Client: The target is a bacterial DUF1259 domain-containing protein: MFSVPAMGVATAINLQATGATTAVATGDFVLIASEENPVARALRANGIAVTALHSHMLNENPRLLFMHFWGEGDAVKLARGLRAALDQMDIKRT

The starting nanobody, numbered sequentially along its chain, is: QVQLVESGGGLVQVGGSLRLSCVVSGSIDNAIFVGWYRQAPGKRREMVADIFVDGIIDYAGSVKGRFTISRDNAKKTSYLQMNNVKPEDTGVYYCRLFGSSSYWGQGTQVTVSS

The two are predicted to dock like this:
Amino acid sequence: MFSVPAMGVATAINLQATGATTAVATGDFVLIASEENPVARALRANGIAVTALHSHMLNENPRLLFMHFWGEGDAVKLARGLRAALDQMDIKRT
Amino acid sequence: QVQLVESGGGLVQVGGSLRLSCVVSGSIDNAIFVGWYRQAPGKRREMVADIFVDGIIDYAGSVKGRFTISRDNAKKTSYLQMNNVKPEDTGVYYCRLFGSSSYWGQGTQVTVSS
Repeated sequence: MFSVPAMGVATAINLQATGATTAVATGDFVLIASEENPVARALRANGIAVTALHSHMLNENPRLLFMHFWGEGDAVKLARGLRAALDQMDIKRT
Repeated sequence: QVQLVESGGGLVQVGGSLRLSCVVSGSIDNAIFVGWYRQAPGKRREMVADIFVDGIIDYAGSVKGRFTISRDNAKKTSYLQMNNVKPEDTGVYYCRLFGSSSYWGQGTQVTVSS
């Protein structure tokens, strides 16, 4: 079953077609510190900009970070970037 | 709780066809994509095909044009149609659903014989 991710403290991704082969990717990743650089690299390698990064709460353990992103362009390239970024999270959370 | 159950694996001749199914049970919040991965003995698990929430599909280069991923949301089922199979397609095929975390099935063996 597929559904649009809920907004809040969980990673939220919107990938919406704008043409036959084009899309806009927007949303935020909820990350721990070790995931920040790998996730950002995966996004940037696929044309997705990191638009903001901020902490959820000071002094929490582990510290959660919200990484906001935006990209537009080739739909498959954007999807690959999102999958690559999600894979960086999956290694430590399984 | 979420469970994924693969079926449809088995022995198939080179050049033949096989269809794998993955049935998802349980409640899923925030599903982002469903996909198929495979692992040959001694090799790393590799992506075969993913289908994202709004229908965007990605295939590994080695299967493009031969394999087709699809889904039936009413049945909570993902399919991988494998056509023109090759010996290098042999491996354990896993269904993956990514929501708040990854969920994996137990795997189904596909063996391509000449």

Consultant: All structures and outcomes here are computed, so the verdicts reflect predicted interface quality and not measured affinity.

Client: What does the first candidate, Gly99Ser, do?

Consultant: It ranks better and becomes the template, the best design so far, on which the next change is made. Neither glycine nor serine at this CDR3 position keeps a steady contact with the target. Serine may restrain the loop, but the contacts themselves offer no explanation.

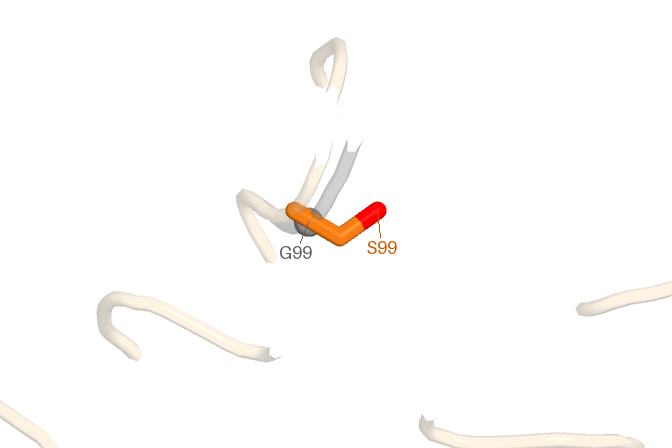
Gly99Ser, with no target residue close enough to draw; close-ups show old side chains in gray, new ones in orange and target residues in blue. Dashes in these pictures mark polar contacts in a single prediction; the description keeps to bonds found in a majority of the models.

Client: What about Val53Gln+Asp54Ala, in CDR2?

Consultant: The pair is superior by the score, and both changes enter the template. Val53 has no steady contact, whereas Gln53 hydrogen-bonds to the backbone of Ile13 and Leu15, on a target strand. Asp54 lies against target Leu15 and bonds to the Gln16 backbone, while Ala54 only grazes Leu15, Gln16 and Ala17. Binder Phe52 also loses target Leu82. The new backbone bonds may outweigh these losses, but neither change can be credited alone.

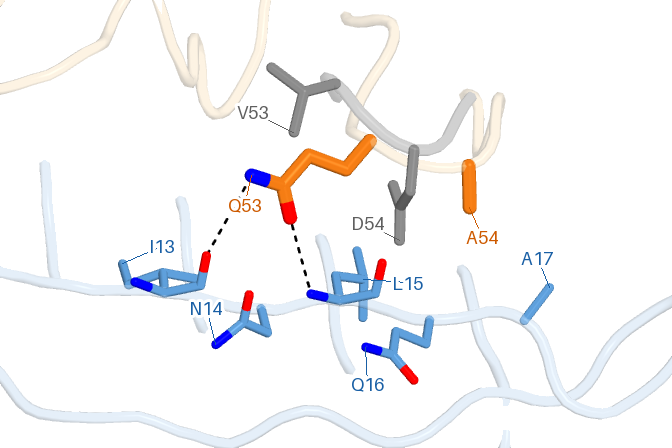
Val53Gln+Asp54Ala beside target residues Ile13 through Ala17.

Client: How does Ile56Leu fare?

Consultant: It ranks far worse. In CDR2, Ile56 bridges the target's strand residue Leu15 and helix residues Ala75 and Val76. Leucine keeps only Ala75, and the pose shifts. Binder Tyr37 gains a hydrogen bond to target Asp87, but binder Ile32, Phe52 and Asp58 each lose a packing partner. Since the two side chains are isomers, the position of the branch probably matters.

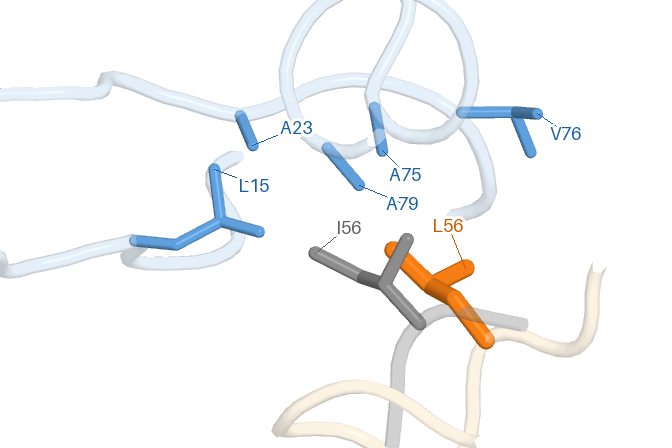
Ile56Leu with target Leu15, Ala23, Ala75, Val76 and Ala79.

Client: And Phe52Val?

Consultant: This change is predicted to be strongly deleterious. The CDR2 phenylalanine rests against target Leu15, Ala79 and Arg83. Valine reaches only Ala79, and the nanobody adopts a different pose. It seems too small to replace a ring spanning strand and helix.

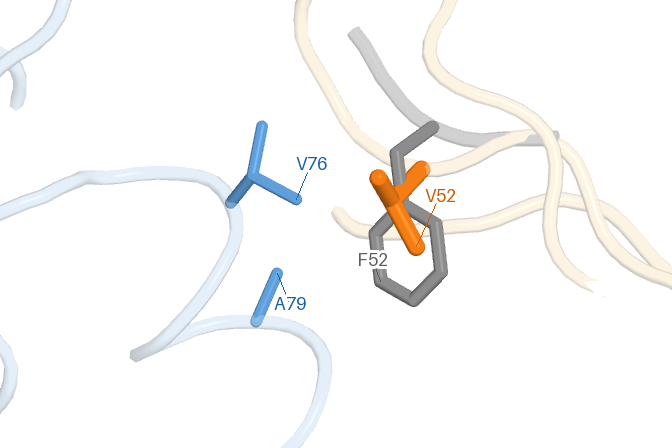
Phe52Val near target Val76 and Ala79, with the old binder overlaid on the new pose.

Client: What happens with Asp58Gln?

Consultant: It is expected to reduce affinity sharply. Asp58, in CDR2, forms salt bridges with Arg80 and Arg83 on the target helix and lies against Val76 and Arg80. Glutamine touches Ala79 and Arg80 and bonds to the Arg80 backbone, but a neutral amide cannot make salt bridges. The lost charge is the likely cost, and new contacts from binder Tyr37 and Phe52 do not offset it.

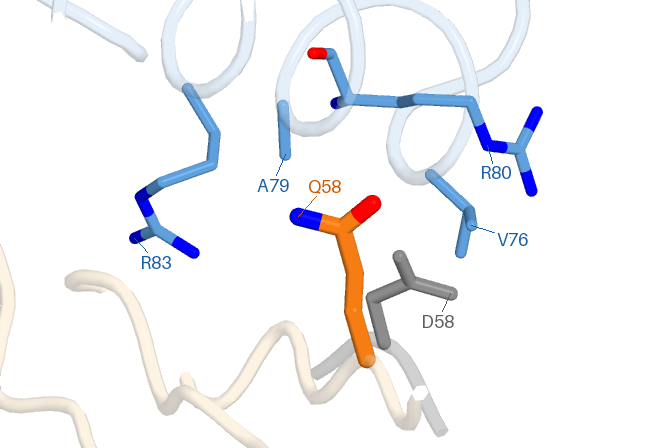
Asp58Gln with target Val76, Ala79, Arg80 and Arg83.

Client: How does Phe52His compare with the template?

Consultant: It is far inferior by the score. Histidine keeps target Leu15 and Ala79 but loses Arg83. Its ring is smaller and more polar than phenylalanine's, which probably suits this greasy patch poorly.

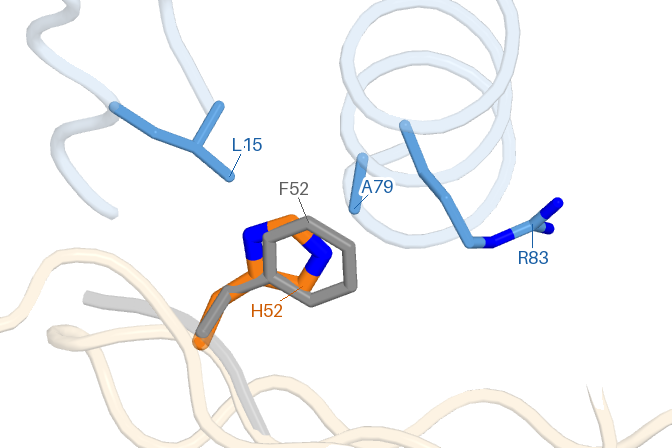
Phe52His with target Leu15, Ala79 and Arg83.

Client: What do the predictions say of Asp50Ser+Ser102Gly?

Consultant: The pair ranks worse. In CDR2, Asp50 gives up its salt bridge to target Arg83, and in CDR3, Ser102 gives up its hydrogen bond to target Asp90. Neither replacement makes a steady contact. Binder Asp58 also loses its bridge to Arg83, and the packing around it rearranges. Lost polar pairings are a plausible cause, though this candidate cannot divide the blame.

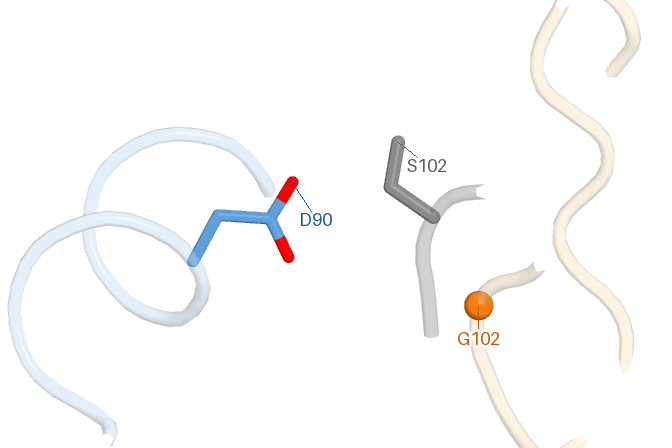
The Ser102Gly change with target Asp90.

Client: What is the verdict on Ile56Tyr?

Consultant: It is expected to hurt badly. Like leucine, tyrosine holds on to target Ala75 but loses Leu15 and Val76. Binder Phe52 also parts from Leu15, and binder Ile32 from target Leu86. With both an isomer and a larger ring faring poorly, the site appears to favor isoleucine's compact, beta-branched shape.

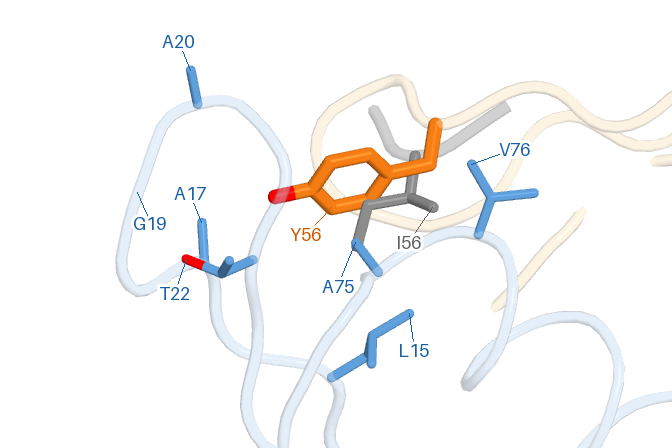
Ile56Tyr among target residues including Leu15, Ala17, Ala75 and Val76.

Client: And Phe33Leu, in CDR1?

Consultant: It is predicted to be neutral, so the template keeps Phe33. Phenylalanine touches target Arg83 and Leu86, and leucine only Leu86. Binder Asn30 and Ile32 pick up contacts with the target's loop residue Thr11, while Ile32 loses Leu86 and binder Asp58 loses Val76. Gains and losses may roughly cancel.

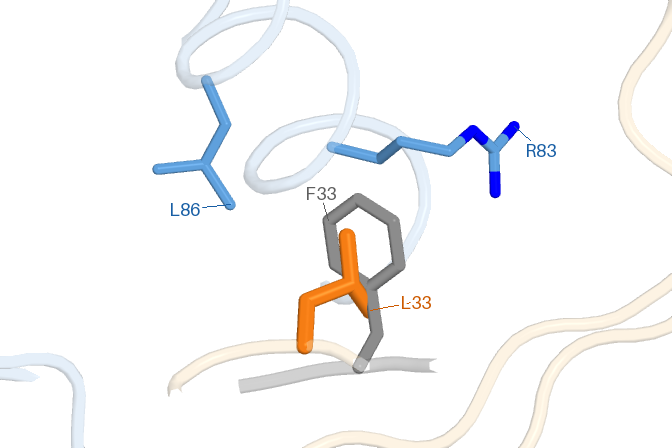
Phe33Leu with target Arg83 and Leu86.

Client: Where does Phe98Gln land?

Consultant: It ranks better and is carried forward. Phe98, in CDR3, lies against Leu86 and Asp90 on the target helix. Glutamine keeps only Leu86, and binder Phe33 loses its own contact with that leucine. The contacts alone do not account for the gain, although a polar amide may be more comfortable than a hydrophobic ring near an acidic residue.

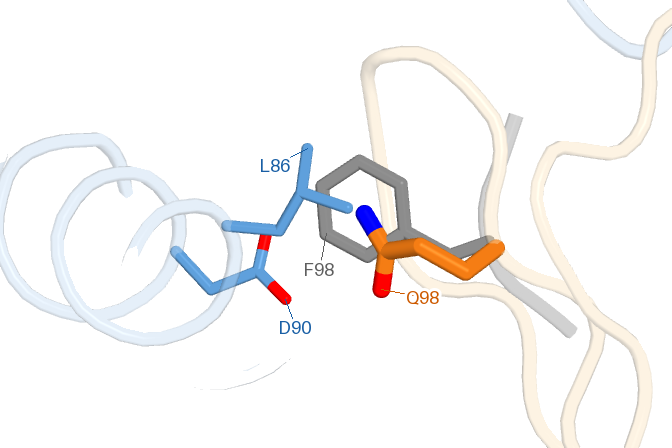
Phe98Gln with target Leu86 and Asp90.

Client: What does Asn30Gly do?

Consultant: It is predicted to be highly deleterious. Neither residue at this CDR1 position has a steady target contact, yet the pose shifts, with binder Phe33 now touching target Ala79 and Leu86, and binder Phe52 touching Leu82. Glycine may loosen the loop, though the contacts do not establish that.

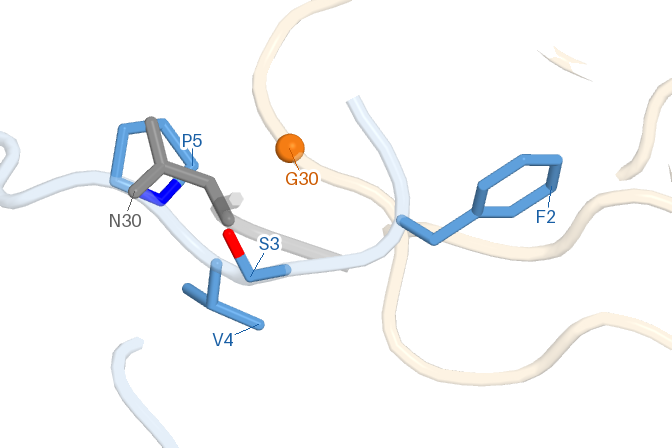
Asn30Gly near target Phe2, Ser3, Val4 and Pro5.

Client: How about Phe52Leu?

Consultant: That ranks far worse. In the current template Phe52 touches target Leu15 and Ala79, and leucine touches both too, so no lost partner explains the drop. Taken with valine and histidine, it suggests that this position needs a broad, flat, nonpolar ring.

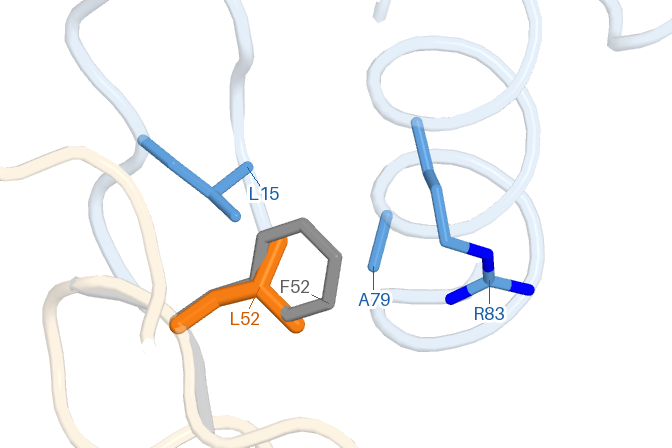
Phe52Leu with target Leu15, Ala79 and Arg83.

Client: What is the outcome for Gly26Ser?

Consultant: It is expected to hurt considerably. This CDR1 position has no steady target contact either way. Binder Phe33 regains target Leu86, but binder Gln53 loses its bond to the backbone of target Leu15. Glycine allows backbone angles that other residues find costly, so the effect may travel through loop shape.

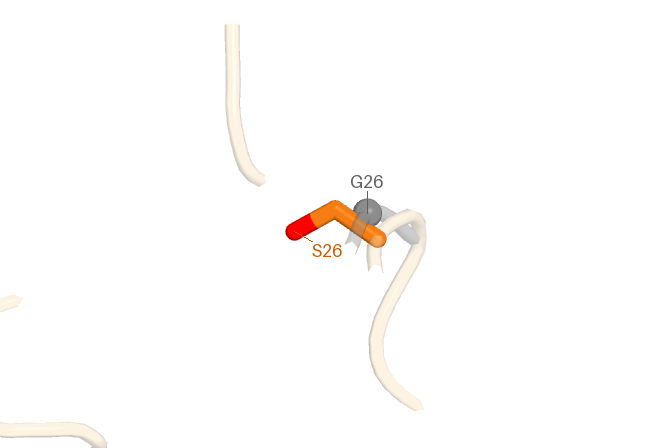
Gly26Ser, with the old binder overlaid on the new pose and no target residue close enough to draw.

Client: And Asn30Thr+Leu97Ile?

Consultant: The pair ranks about the same, and neither change is adopted. Position 30 in CDR1 and position 97 in CDR3 have no steady target contact before or after. Threonine seems tolerable where glycine is not, in keeping with a role in loop shape, although it appears here only alongside Leu97Ile.

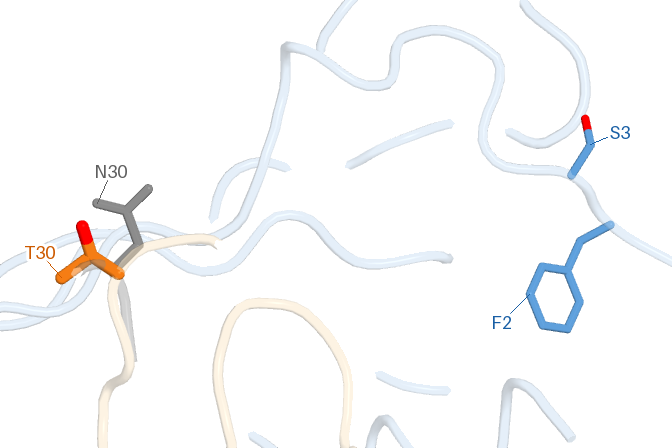
The Asn30Thr change near target Phe2 and Ser3.

Client: How does Ile28Val come out?

Consultant: It is level with the template by the score, so Ile28 stays. Neither side chain at this CDR1 position steadily touches the target, and valine is much like isoleucine with one carbon fewer. Binder Phe52 regains target Arg83, with no clear benefit.

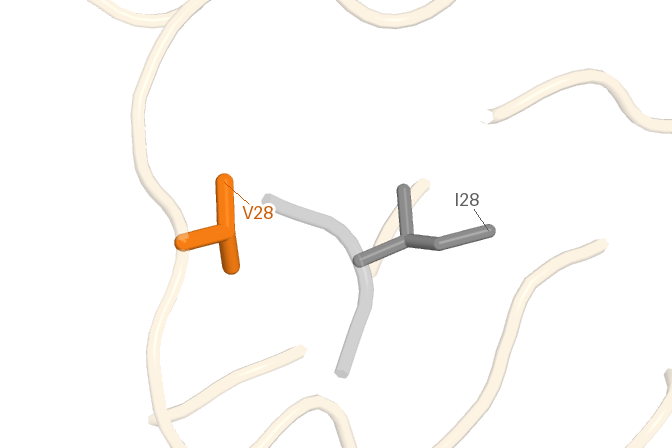
Ile28Val, with the old binder overlaid on the new pose and no target residue close enough to draw.

Client: What about Ala31Ile?

Consultant: It is predicted to be beneficial and joins the template. Position 31 makes no steady contact with either side chain, but its CDR1 neighbor Asn30 gains a hydrogen bond to the backbone of target Ile13. The bulkier residue may settle the loop against that strand.

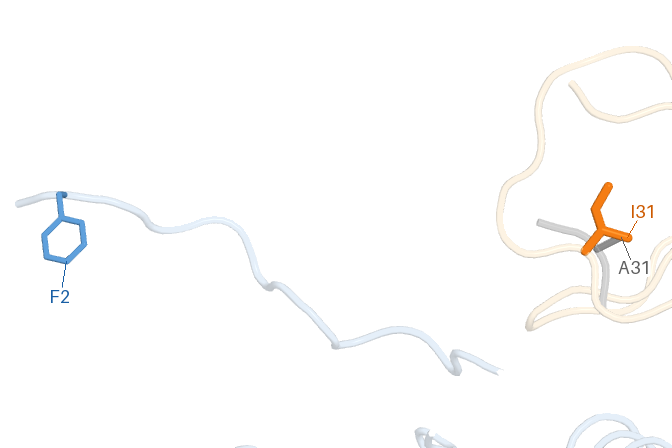
Ala31Ile near target Phe2.

Client: What does Asp50Ser do on its own?

Consultant: It is expected to reduce affinity greatly. The salt bridge to target Arg83 gives way to a glancing touch. Binder Phe33 gains target Leu86, but binder Asn30, Ile32 and Ala54 lose their respective contacts with target Ile13, Leu86 and Gln16. This isolates the change and points to the charge pair as an anchor. The earlier double change has a different template, so its milder drop does not show that Ser102Gly helps.

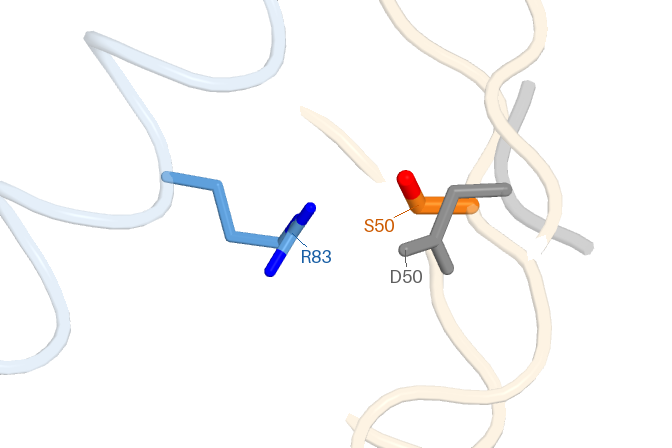
Asp50Ser with target Arg83.

Client: And Ala54Phe?

Consultant: It is inferior by the score. In this template Ala54 sits against target Gln16 and Ala17, while phenylalanine keeps only Gln16. Binder Asn30 loses its bond to target Ile13, and binder Ile56 loses target Val76. The ring is probably too bulky to lie close to the strand.

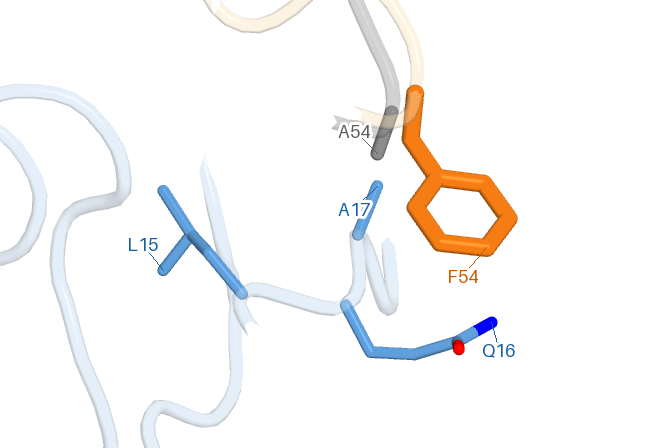
Ala54Phe with target Leu15, Gln16 and Ala17.

Client: Which design is the best overall?

Consultant: It is the template carrying Ala31Ile+Val53Gln+Asp54Ala+Phe98Gln+Gly99Ser. It ranks far better than the start, and its interface is predicted with confidence, though real binding remains unknown.

Its sequence is: QVQLVESGGGLVQVGGSLRLSCVVSGSIDNIIFVGWYRQAPGKRREMVADIFQAGIIDYAGSVKGRFTISRDNAKKTSYLQMNNVKPEDTGVYYCRLQSSSSYWGQGTQVTVSS

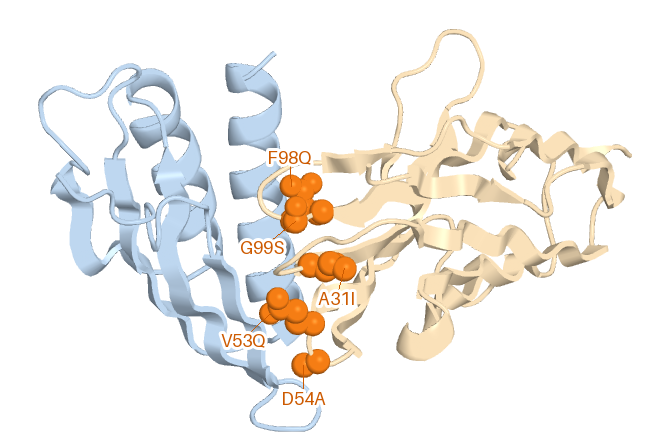
The final complex, with the target in pale blue, the binder in pale orange and the side chains that differ from the start as orange spheres.

Client: So what does this target want from a binder?

Consultant: The predictions favor a nonpolar core with charge pairs beside it. Binder Phe52 and Ile56 fill the surface around target Leu15, Ala75, Val76 and Ala79, calling for a phenyl ring and a beta-branched side chain. Acidic residues at binder 50 and 58 meet target Arg83, with 58 also reaching Arg80. Farther along the helix, binder Arg96 pairs with target Asp87 and Asp90, and binder Ser102 bonds to Asp90, though neither is changed in isolation. Near target Leu86, glutamine is preferred to phenylalanine at binder 98, while binder 33 accepts phenylalanine or leucine.

Along the target strand, the favored arrangement has backbone hydrogen bonds from binder Gln53 and Asn30, with a small residue at 54. Binder Ile31 and Ser99 are also favored, perhaps for shaping their loops. The predictions argue against neutralizing Asp50 or Asp58, reshaping Phe52 or Ile56, putting a bulky ring at 54, and replacing Gly26 or introducing glycine at 30 in CDR1.